A tyrosine sits on one helix of the target, offering a broad ring to pack against and a hydroxyl for hydrogen bonding. The target is a DUF433 domain-containing protein from Thermoleophilia, possibly just one domain of it, and the binder is an 83-residue helical minibinder. The structures and binding effects here may be plausible, but all are computed, not measured.

Target: MGRASRTFSARFAGDVVERLEARTDNKSALAERYVDEGMRMDDHPGITFRDGPAGRRAALAVGPDVWEVVSVLKSGEDSGAAAITGTAEYLQLDASQVRAAVGYYAVFQDEIDNWISRNRQEAEAAEAAWRREQALLS

Starting binder: MIEEALKKFEEILESVKKEVDDDEELDEKIERFEGLIKVVRKKYEDADDDDDDDDEELLASLVRFLFILGAEIIFAVKRIKKK

The two are predicted to dock like this:
């Protein structure tokens, strides 16, 4: 999450700089993303980041997005190990993968809650539009 | 793939419709689930190359929502059935 930026200086090997420059017109933004995501991946084994039409988001390296795992987990009334097991069974994941998503959520709760809220709002709007259409044609 | 997801949702729907009676709240959730599956399947079958970016994003969003709603229903059925 953003705070006021601060300057940081580092020296990189020339070939690293060249590869970075080849990828983007905004080296500072991409370098920051790589560093931040690299640290997050080190702290949360099994988590990666993927681009998509709705934006870049945290995901299981093998499996769904973190927000999807958390949404499924929140759908049940179980807690603790039972919640982990039930979620893993539904998503066809290992329990360790669900625990990784939960660990990420514990640190980046606002980020993931925003993804959940956005997707819920979009789906509810689509459902409402469909129901209005059906009511008109009835 | 969207087709694979739809087939799984339809399997879930058929399974849960057979298992629960006399629970109005759960019946409402199942009806909602069924309605959304139909919307997604129709949009998926009607899609073509010309209609693309907004429709694909909407379909993906609805599919993801259906995974969540399906989980709610499955977990509710298990709780009612208790083992």
């Amino acid at each position: 999450m953003g705070r006021a930026s601060r300057t940081f200086s580092a020296r990189f090997a020339g070939d690293v700089v060249e590869r970075l420059e080849a990828r983007t017109d905004n080296k500072s933004a991409l370098a920051e993303r790589y560093v931040d995501e690299g640290m997050r991946m080190d702290d949360h084994p099994g988590i990666t980041f993927r681009d998509g039409p709705a934006g870049r988001r945290a995901a299981l390296a093998v499996g769904p997005d973190v927000w999807e795992v958390v949404s499924v987990l929140k759908s049940g009334e179980d807690s603790g190990a039972a919640a982990i097991t039930g979620t893993a069974e539904y998503l066809q994941l290992d329990a360790s993968q669900v625990r990784a998503a939960v660990g990420y959520y514990a640190v980046f709760q606002d980020e993931i809650d925003n993804w959940i809220s956005r997707n819920r709002q979009e789906a509810e709007a689509a459902e409402a539009a469909w129901r209005r259409e059906q009511a008109l044609l009835s | 793939m969207i087709e694979e997801a739809l087939k799984k949702f339809e399997e879930i729907l058929e399974s849960v419709k057979k298992e629960v009676d006399d629970d109005e709240e759960l019946d409402e959730k199942i009806e909602r689930f069924e309605g959304l599956i139909k919307v997604v399947r129709k949009k998926y079958e009607d899609a073509d190359d010309d209609d693309d970016d907004d429709d694909e994003e909407l379909l993906a969003s609805l599919v993801r929502f259906l995974f969540i709603l399906g989980a709610e229903i499955i977990f509710a059925v298990k709780r009612i059935k208790k083992k």

That tyrosine is the target's Tyr90. The binder meets the site mainly through its third helix, with help from its second. Every mutation is in the binder, and each trial is compared with the current lead, the best design so far.

Would serine 61 to lysine plus arginine 79 to glutamate be worth keeping?

Prediction: No, binding declines sharply, and no reliable pose emerges. In the lead, Ser61 hydrogen-bonds to target Glu122 and Arg79 forms a salt bridge with target Glu77. Reversing the charge at 79 probably turns attraction into repulsion.

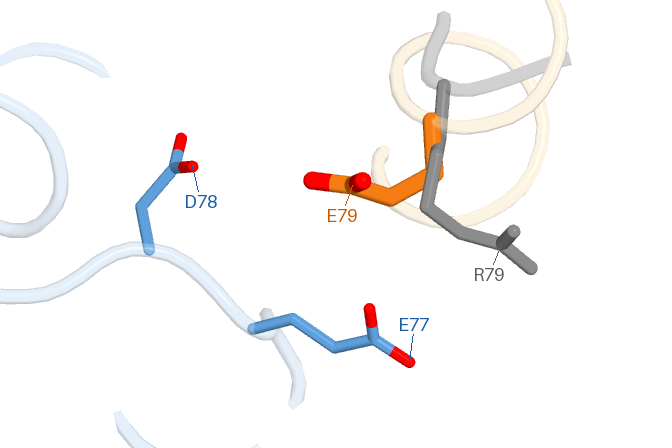
Arginine 79 to glutamate near target Glu77 and Asp78, with the old side chain gray, the new one orange and target residues blue. In every panel, a dashed line is a polar contact in that particular model; the discussion ignores those that don't recur across predictions.

Should lysine 42 to serine with glutamate 72 to lysine enhance or reduce affinity?

Prediction: Enhance it greatly, making this the current lead. Position 42 goes from no lasting contact to grazing target Trp130, while Lys72 rests on target Ser75 as glutamate did. Positive charge may suit this acidic site, but the contacts hardly explain the gain.

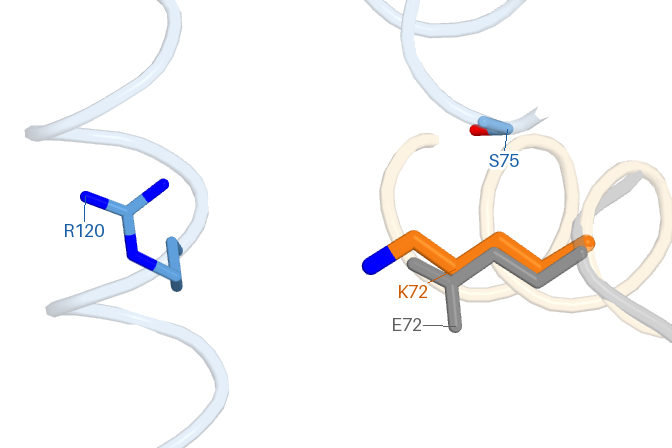
Glutamate 72 to lysine, with target Ser75 and Arg120.

Is isoleucine 68 to lysine plus arginine 79 to tryptophan cause for worry or hope?

Prediction: Worry, since binding worsens greatly and no pose is convincing. Ile68 lay against target Trp67 and Ser71, where a charge may be hard to bury, and tryptophan cannot replace the salt bridge to target Glu77.

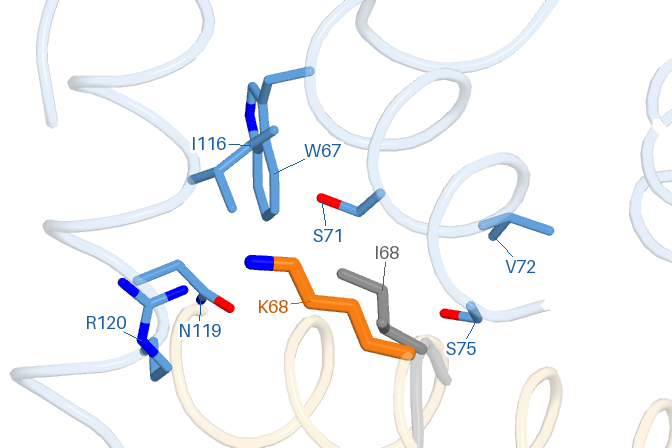
Isoleucine 68 to lysine, overlaid on the earlier pose, near target Trp67 and Ser71.

Which way do lysine 43 to arginine, phenylalanine 65 to methionine and lysine 72 to leucine push binding?

Prediction: Far downward, leaving the pose uncertain. Lys43 only brushed target Glu133, but Phe65 covered target Asn119, Arg120 and Ala123, and Lys72 met target Ser75. Losing the flat ring or the charge could be responsible.

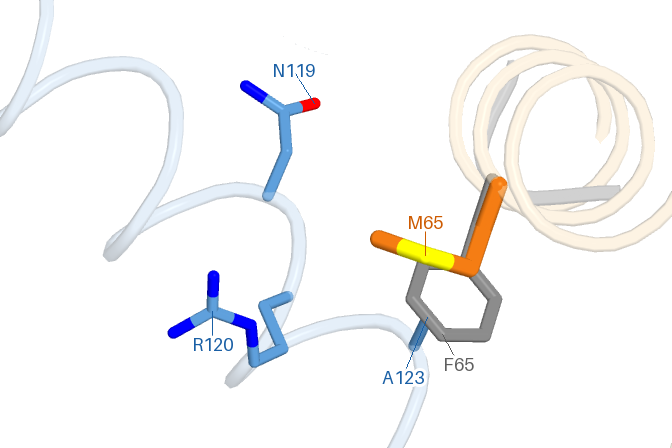
Phenylalanine 65 to methionine, with target Asn119, Arg120 and Ala123.

Does a variant with serine 42 to alanine, phenylalanine 67 to leucine and alanine 71 to isoleucine gain or lose affinity?

Prediction: It likely loses affinity. Position 42 leaves target Trp130. Leu67 still packs against target Tyr90 and Leu91, and Ile71 against target Val72 and Tyr90, but binder Ser61 loses its hydrogen bond to target Glu122. Extra bulk at 71 may nudge the helix.

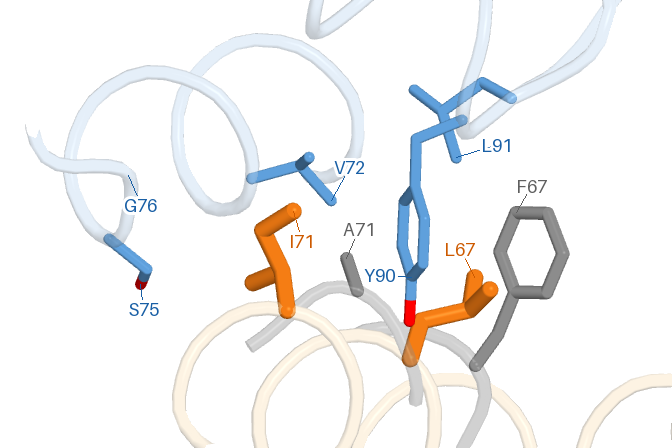
Alanine 71 to isoleucine and phenylalanine 67 to leucine, with target Val72, Tyr90 and Leu91.

How do leucine 62 to tyrosine, isoleucine 68 to leucine and phenylalanine 75 to leucine compare with the lead?

Prediction: Binding is badly impaired, with no dependable pose. Leu62 sat on target Ala123 and Ala126, and Ile68 on target Trp67 and Ser71. Binder Phe75 spanned target Val72, Ser75, Gly76, Gly86 and Tyr90, a surface leucine may be too small to cover.

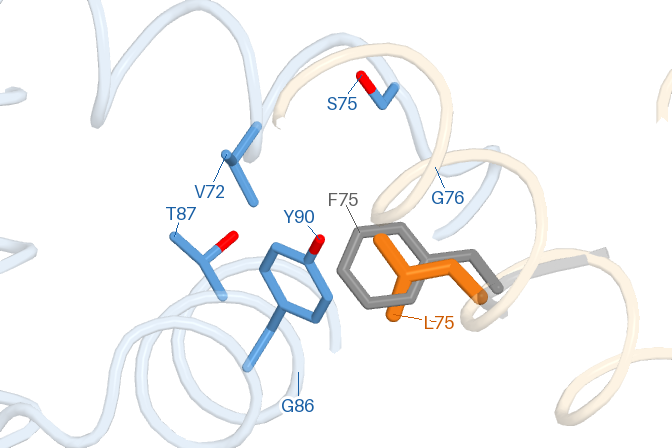
Phenylalanine 75 to leucine, overlaid on the earlier pose, near target Val72, Gly76, Gly86 and Tyr90.

Would leucine 36 to histidine plus lysine 72 to methionine be worth adopting?

Prediction: No, binding declines. Leu36 packed against target Glu127, whereas histidine only skims it and Ala123. Met72 still meets target Ser75 but lacks the charge. New polar contacts elsewhere apparently do not compensate.

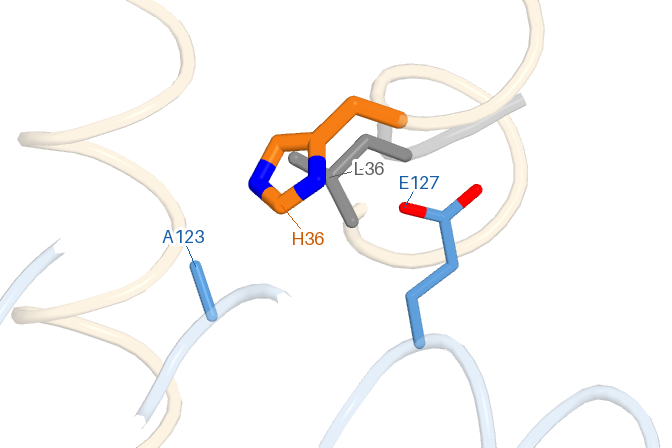
Leucine 36 to histidine, with target Ala123 and Glu127.

Should lysine 38 to glycine with phenylalanine 67 to glutamine raise or lower affinity?

Prediction: Raise it, and this becomes the current lead. Position 38 has no lasting target contact either way. Gln67 keeps the packing against target Tyr90 and Leu91 and the backbone hydrogen bond to Tyr90. The ring seems dispensable, though the unchanged contacts leave the gain unexplained.

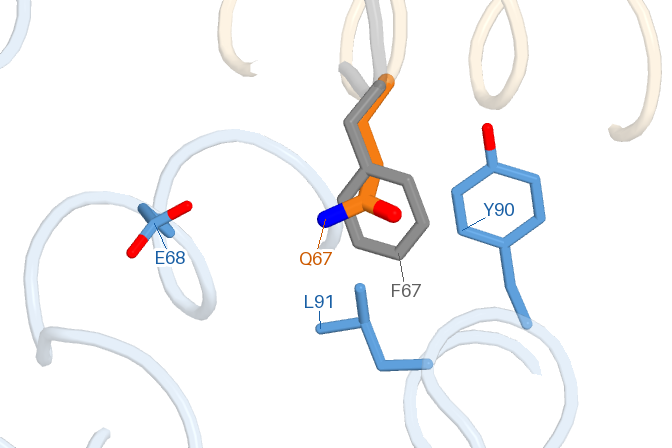
Phenylalanine 67 to glutamine, with target Glu68, Tyr90 and Leu91.

Should phenylalanine 9 to methionine and leucine 66 to phenylalanine concern or encourage us?

Prediction: Concern us, as binding worsens greatly. Position 9 stays off the interface, and 66 loses its faint touch on target Tyr90. Binder Leu62 also leaves target Ala126, and binder Gln67 leaves target Leu91. Altered packing within the binder may be shifting its helix.

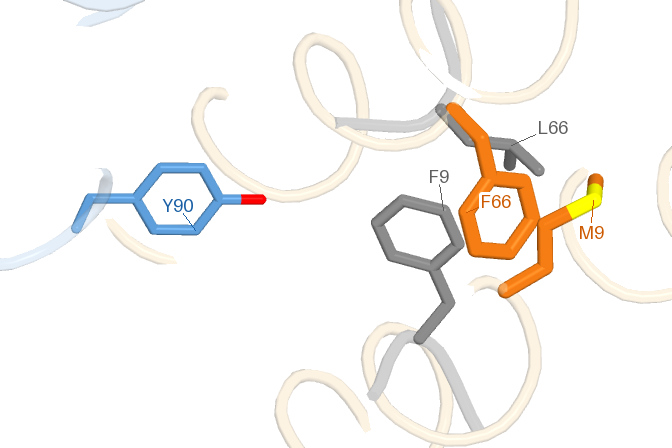
Leucine 66 to phenylalanine and phenylalanine 9 to methionine, with target Tyr90.

In which direction do isoleucine 68 to leucine and arginine 79 to tyrosine move binding?

Prediction: Steeply downward. Leu68 still meets target Ser71. Tyr79 lies against target Glu77 but cannot form the salt bridge, suggesting that packing alone is insufficient there. Binder Ser61 also loses its hydrogen bonds to target Asn119 and Glu122.

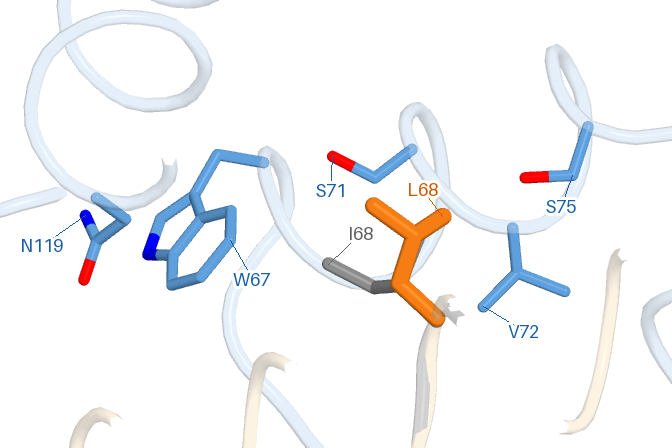
Isoleucine 68 to leucine, with target Trp67, Ser71 and Val72.

Is affinity gained or lost with arginine 32 to asparagine, arginine 64 to glutamate and phenylalanine 75 to tyrosine?

Prediction: Much is likely lost, and the pose is unresolved. Arg32 paired with target Glu127, and Arg64 lay against target Trp67 and Glu68, which may repel a glutamate. The hydroxyl added at 75 could also crowd the target's Gly76 and Gly86.

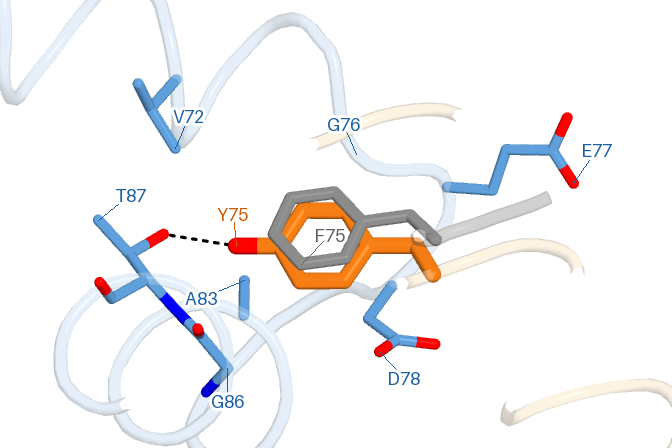
Phenylalanine 75 to tyrosine, with target Val72, Gly76 and Gly86.

What is expected of glutamate 57 to isoleucine, leucine 58 to alanine and alanine 71 to valine?

Prediction: Binding falls far below the lead's. Position 57 stays on target Pro53, but 58 loses target Ala126. Val71 trades target Val72 for Ser75 and loses the backbone hydrogen bond to target Tyr90 while still touching it. Again, 71 seems short of room.

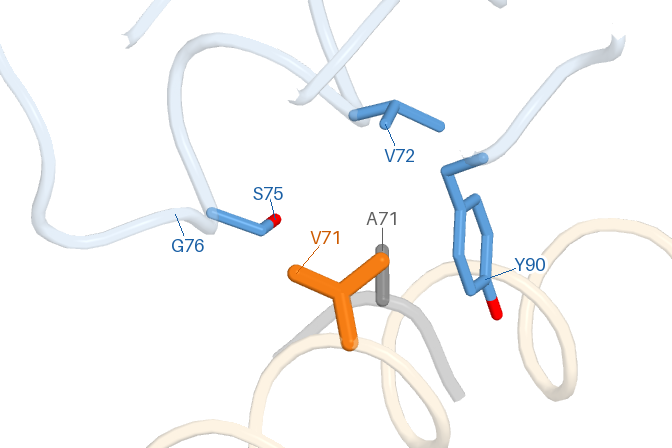
Alanine 71 to valine, with target Val72, Ser75 and Tyr90.

Would valine 39 to glutamate plus phenylalanine 65 to glutamate earn a place?

Prediction: No, binding declines. Glu39 stays on target Trp130, while position 65 keeps target Ala123 but loses Arg120, despite their opposite charges. Binder Ser61's hydrogen bonds to target Asn119 and Glu122 also vanish. This patch probably favors a nonpolar ring.

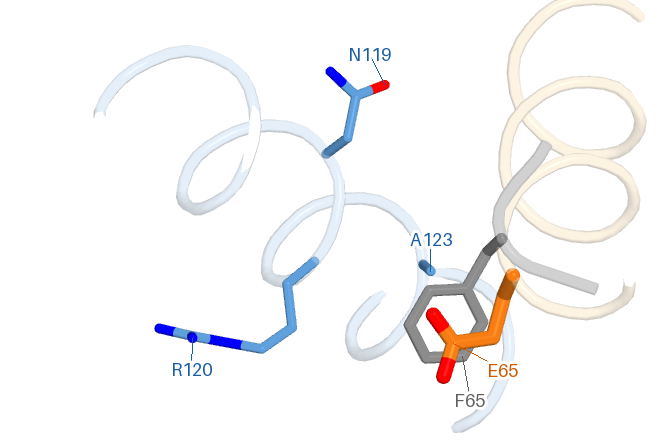
Phenylalanine 65 to glutamate, with target Asn119, Arg120 and Ala123.

Are serine 61 to asparagine, isoleucine 68 to valine and isoleucine 74 to valine enhancing or reducing together?

Prediction: Enhancing, giving a new current lead. Asn61 keeps the hydrogen bonds to target Asn119 and Glu122, Val68 stays on target Ser71, and Val74 on target Tyr90. Smaller side chains may seat the helix better, but the contacts single out no cause.

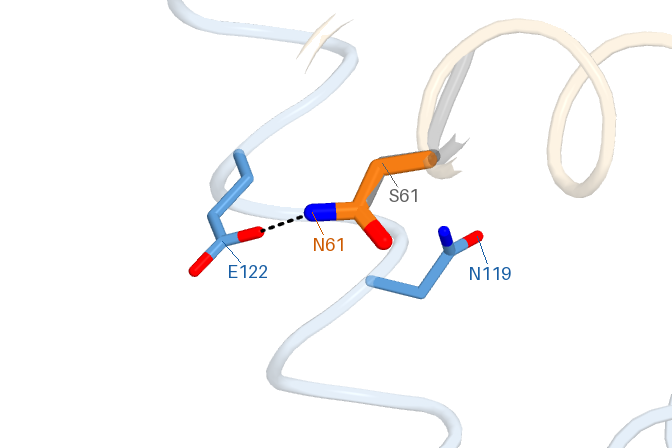
Serine 61 to asparagine, with target Asn119 and Glu122.

Are arginine 32 to asparagine, glutamine 67 to leucine and arginine 79 to proline grounds for worry or optimism?

Prediction: Worry, because binding worsens greatly. Position 32 swaps salt bridges with target Glu124 and Glu127 for a hydrogen bond to target Arg131. Pro79 loses target Glu77 and may distort its own helix. Leu67 keeps glutamine's contacts, so the lost arginines are likelier causes.

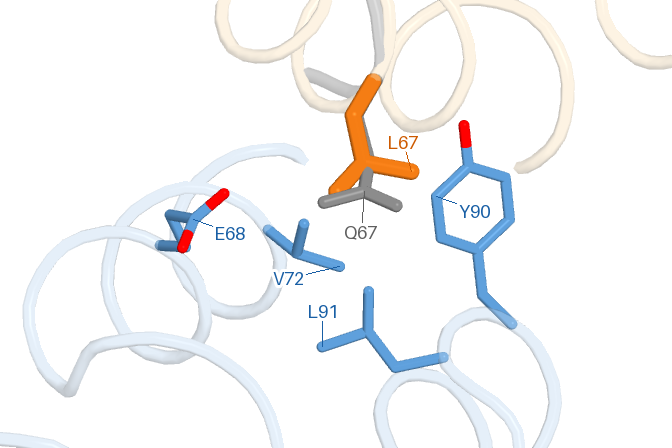
Glutamine 67 to leucine, with target Tyr90 and Leu91.

Where do glutamate 31 to aspartate and lysine 72 to glutamate send binding?

Prediction: Far downward. Position 31 has no lasting target contact before or after. Glu72 stays on target Ser75 and even gains a salt bridge with target Arg120, although binder Arg32 now approaches that same positive charge. The contacts explain little, but the result mirrors the earlier gain with lysine.

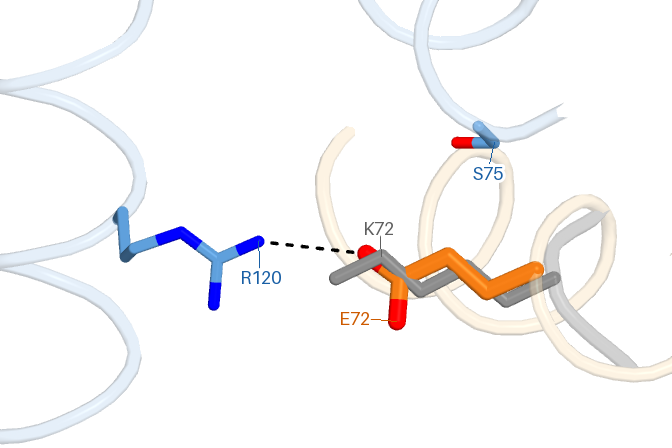
Lysine 72 to glutamate, with target Ser75 and Arg120.

Does leucine 62 to tyrosine with valine 74 to leucine gain or lose affinity?

Prediction: It likely loses a great deal. Position 62 shifts from target Ala123 to Ala126, while 74 stays on target Tyr90. Both side chains grow, perhaps beyond the room available.

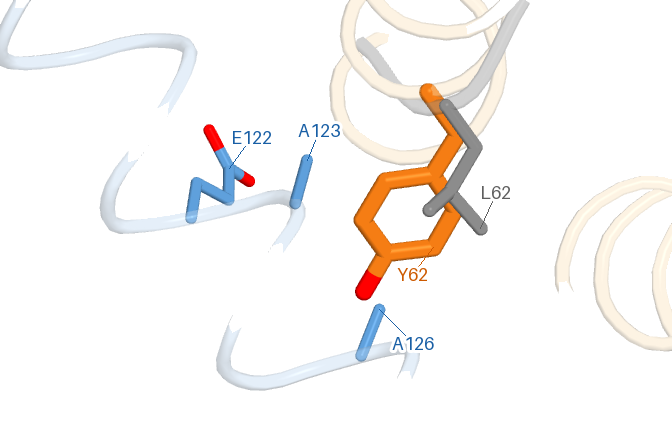
Leucine 62 to tyrosine, with target Glu122, Ala123 and Ala126.

How should valine 39 to alanine plus leucine 69 to tyrosine fare against the lead?

Prediction: Binding is comparable, and the lead stays. Ala39 still reaches target Trp130, and neither residue at 69 holds a target contact. New packing on target Glu122 may offset binder Arg32's lost salt bridge with target Glu124.

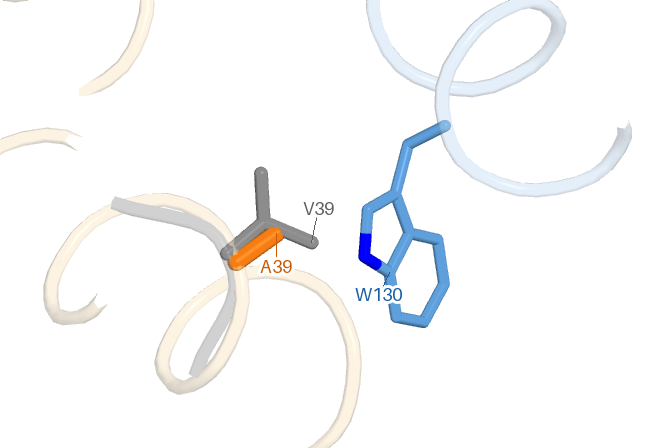
Valine 39 to alanine, with target Trp130.

The best design overall carries Gly38, Ser42, Asn61, Gln67, Val68, Lys72 and Val74. It has a confidently modelled interface and is predicted to bind far better than the start.

Final binder: MIEEALKKFEEILESVKKEVDDDEELDEKIERFEGLIGVVRSKYEDADDDDDDDDEELLANLVRFLQVLGAKIVFAVKRIKKK

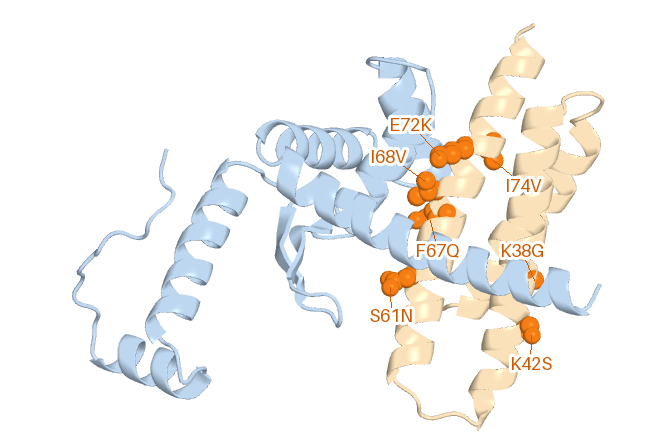
The final complex, with the target pale blue, the binder pale orange and changed side chains as orange spheres.

Since mutations always came in groups, single-position preferences are inferences. The predictions favor a binder that surrounds target Tyr90 with glutamine at 67, a tiny alanine at 71, valine at 74 and phenylalanine at 75. They favor a compact branched side chain at 68 against target Ser71, and nonpolar cover for target Ala123 from leucine at 62 and phenylalanine at 65. Position 61 suits a small hydrogen-bonding residue facing target Asn119 and Glu122, and 39 a small nonpolar one on target Trp130.

Positive charge is favored too: arginine at 32 for target Glu124 and Glu127, arginine at 79 for target Glu77, and lysine at 72, for reasons less clear. The changes to avoid are removing those charges, adding bulk at 62, 71 or 74, replacing the rings at 65 and 75, and disturbing the binder's own packing.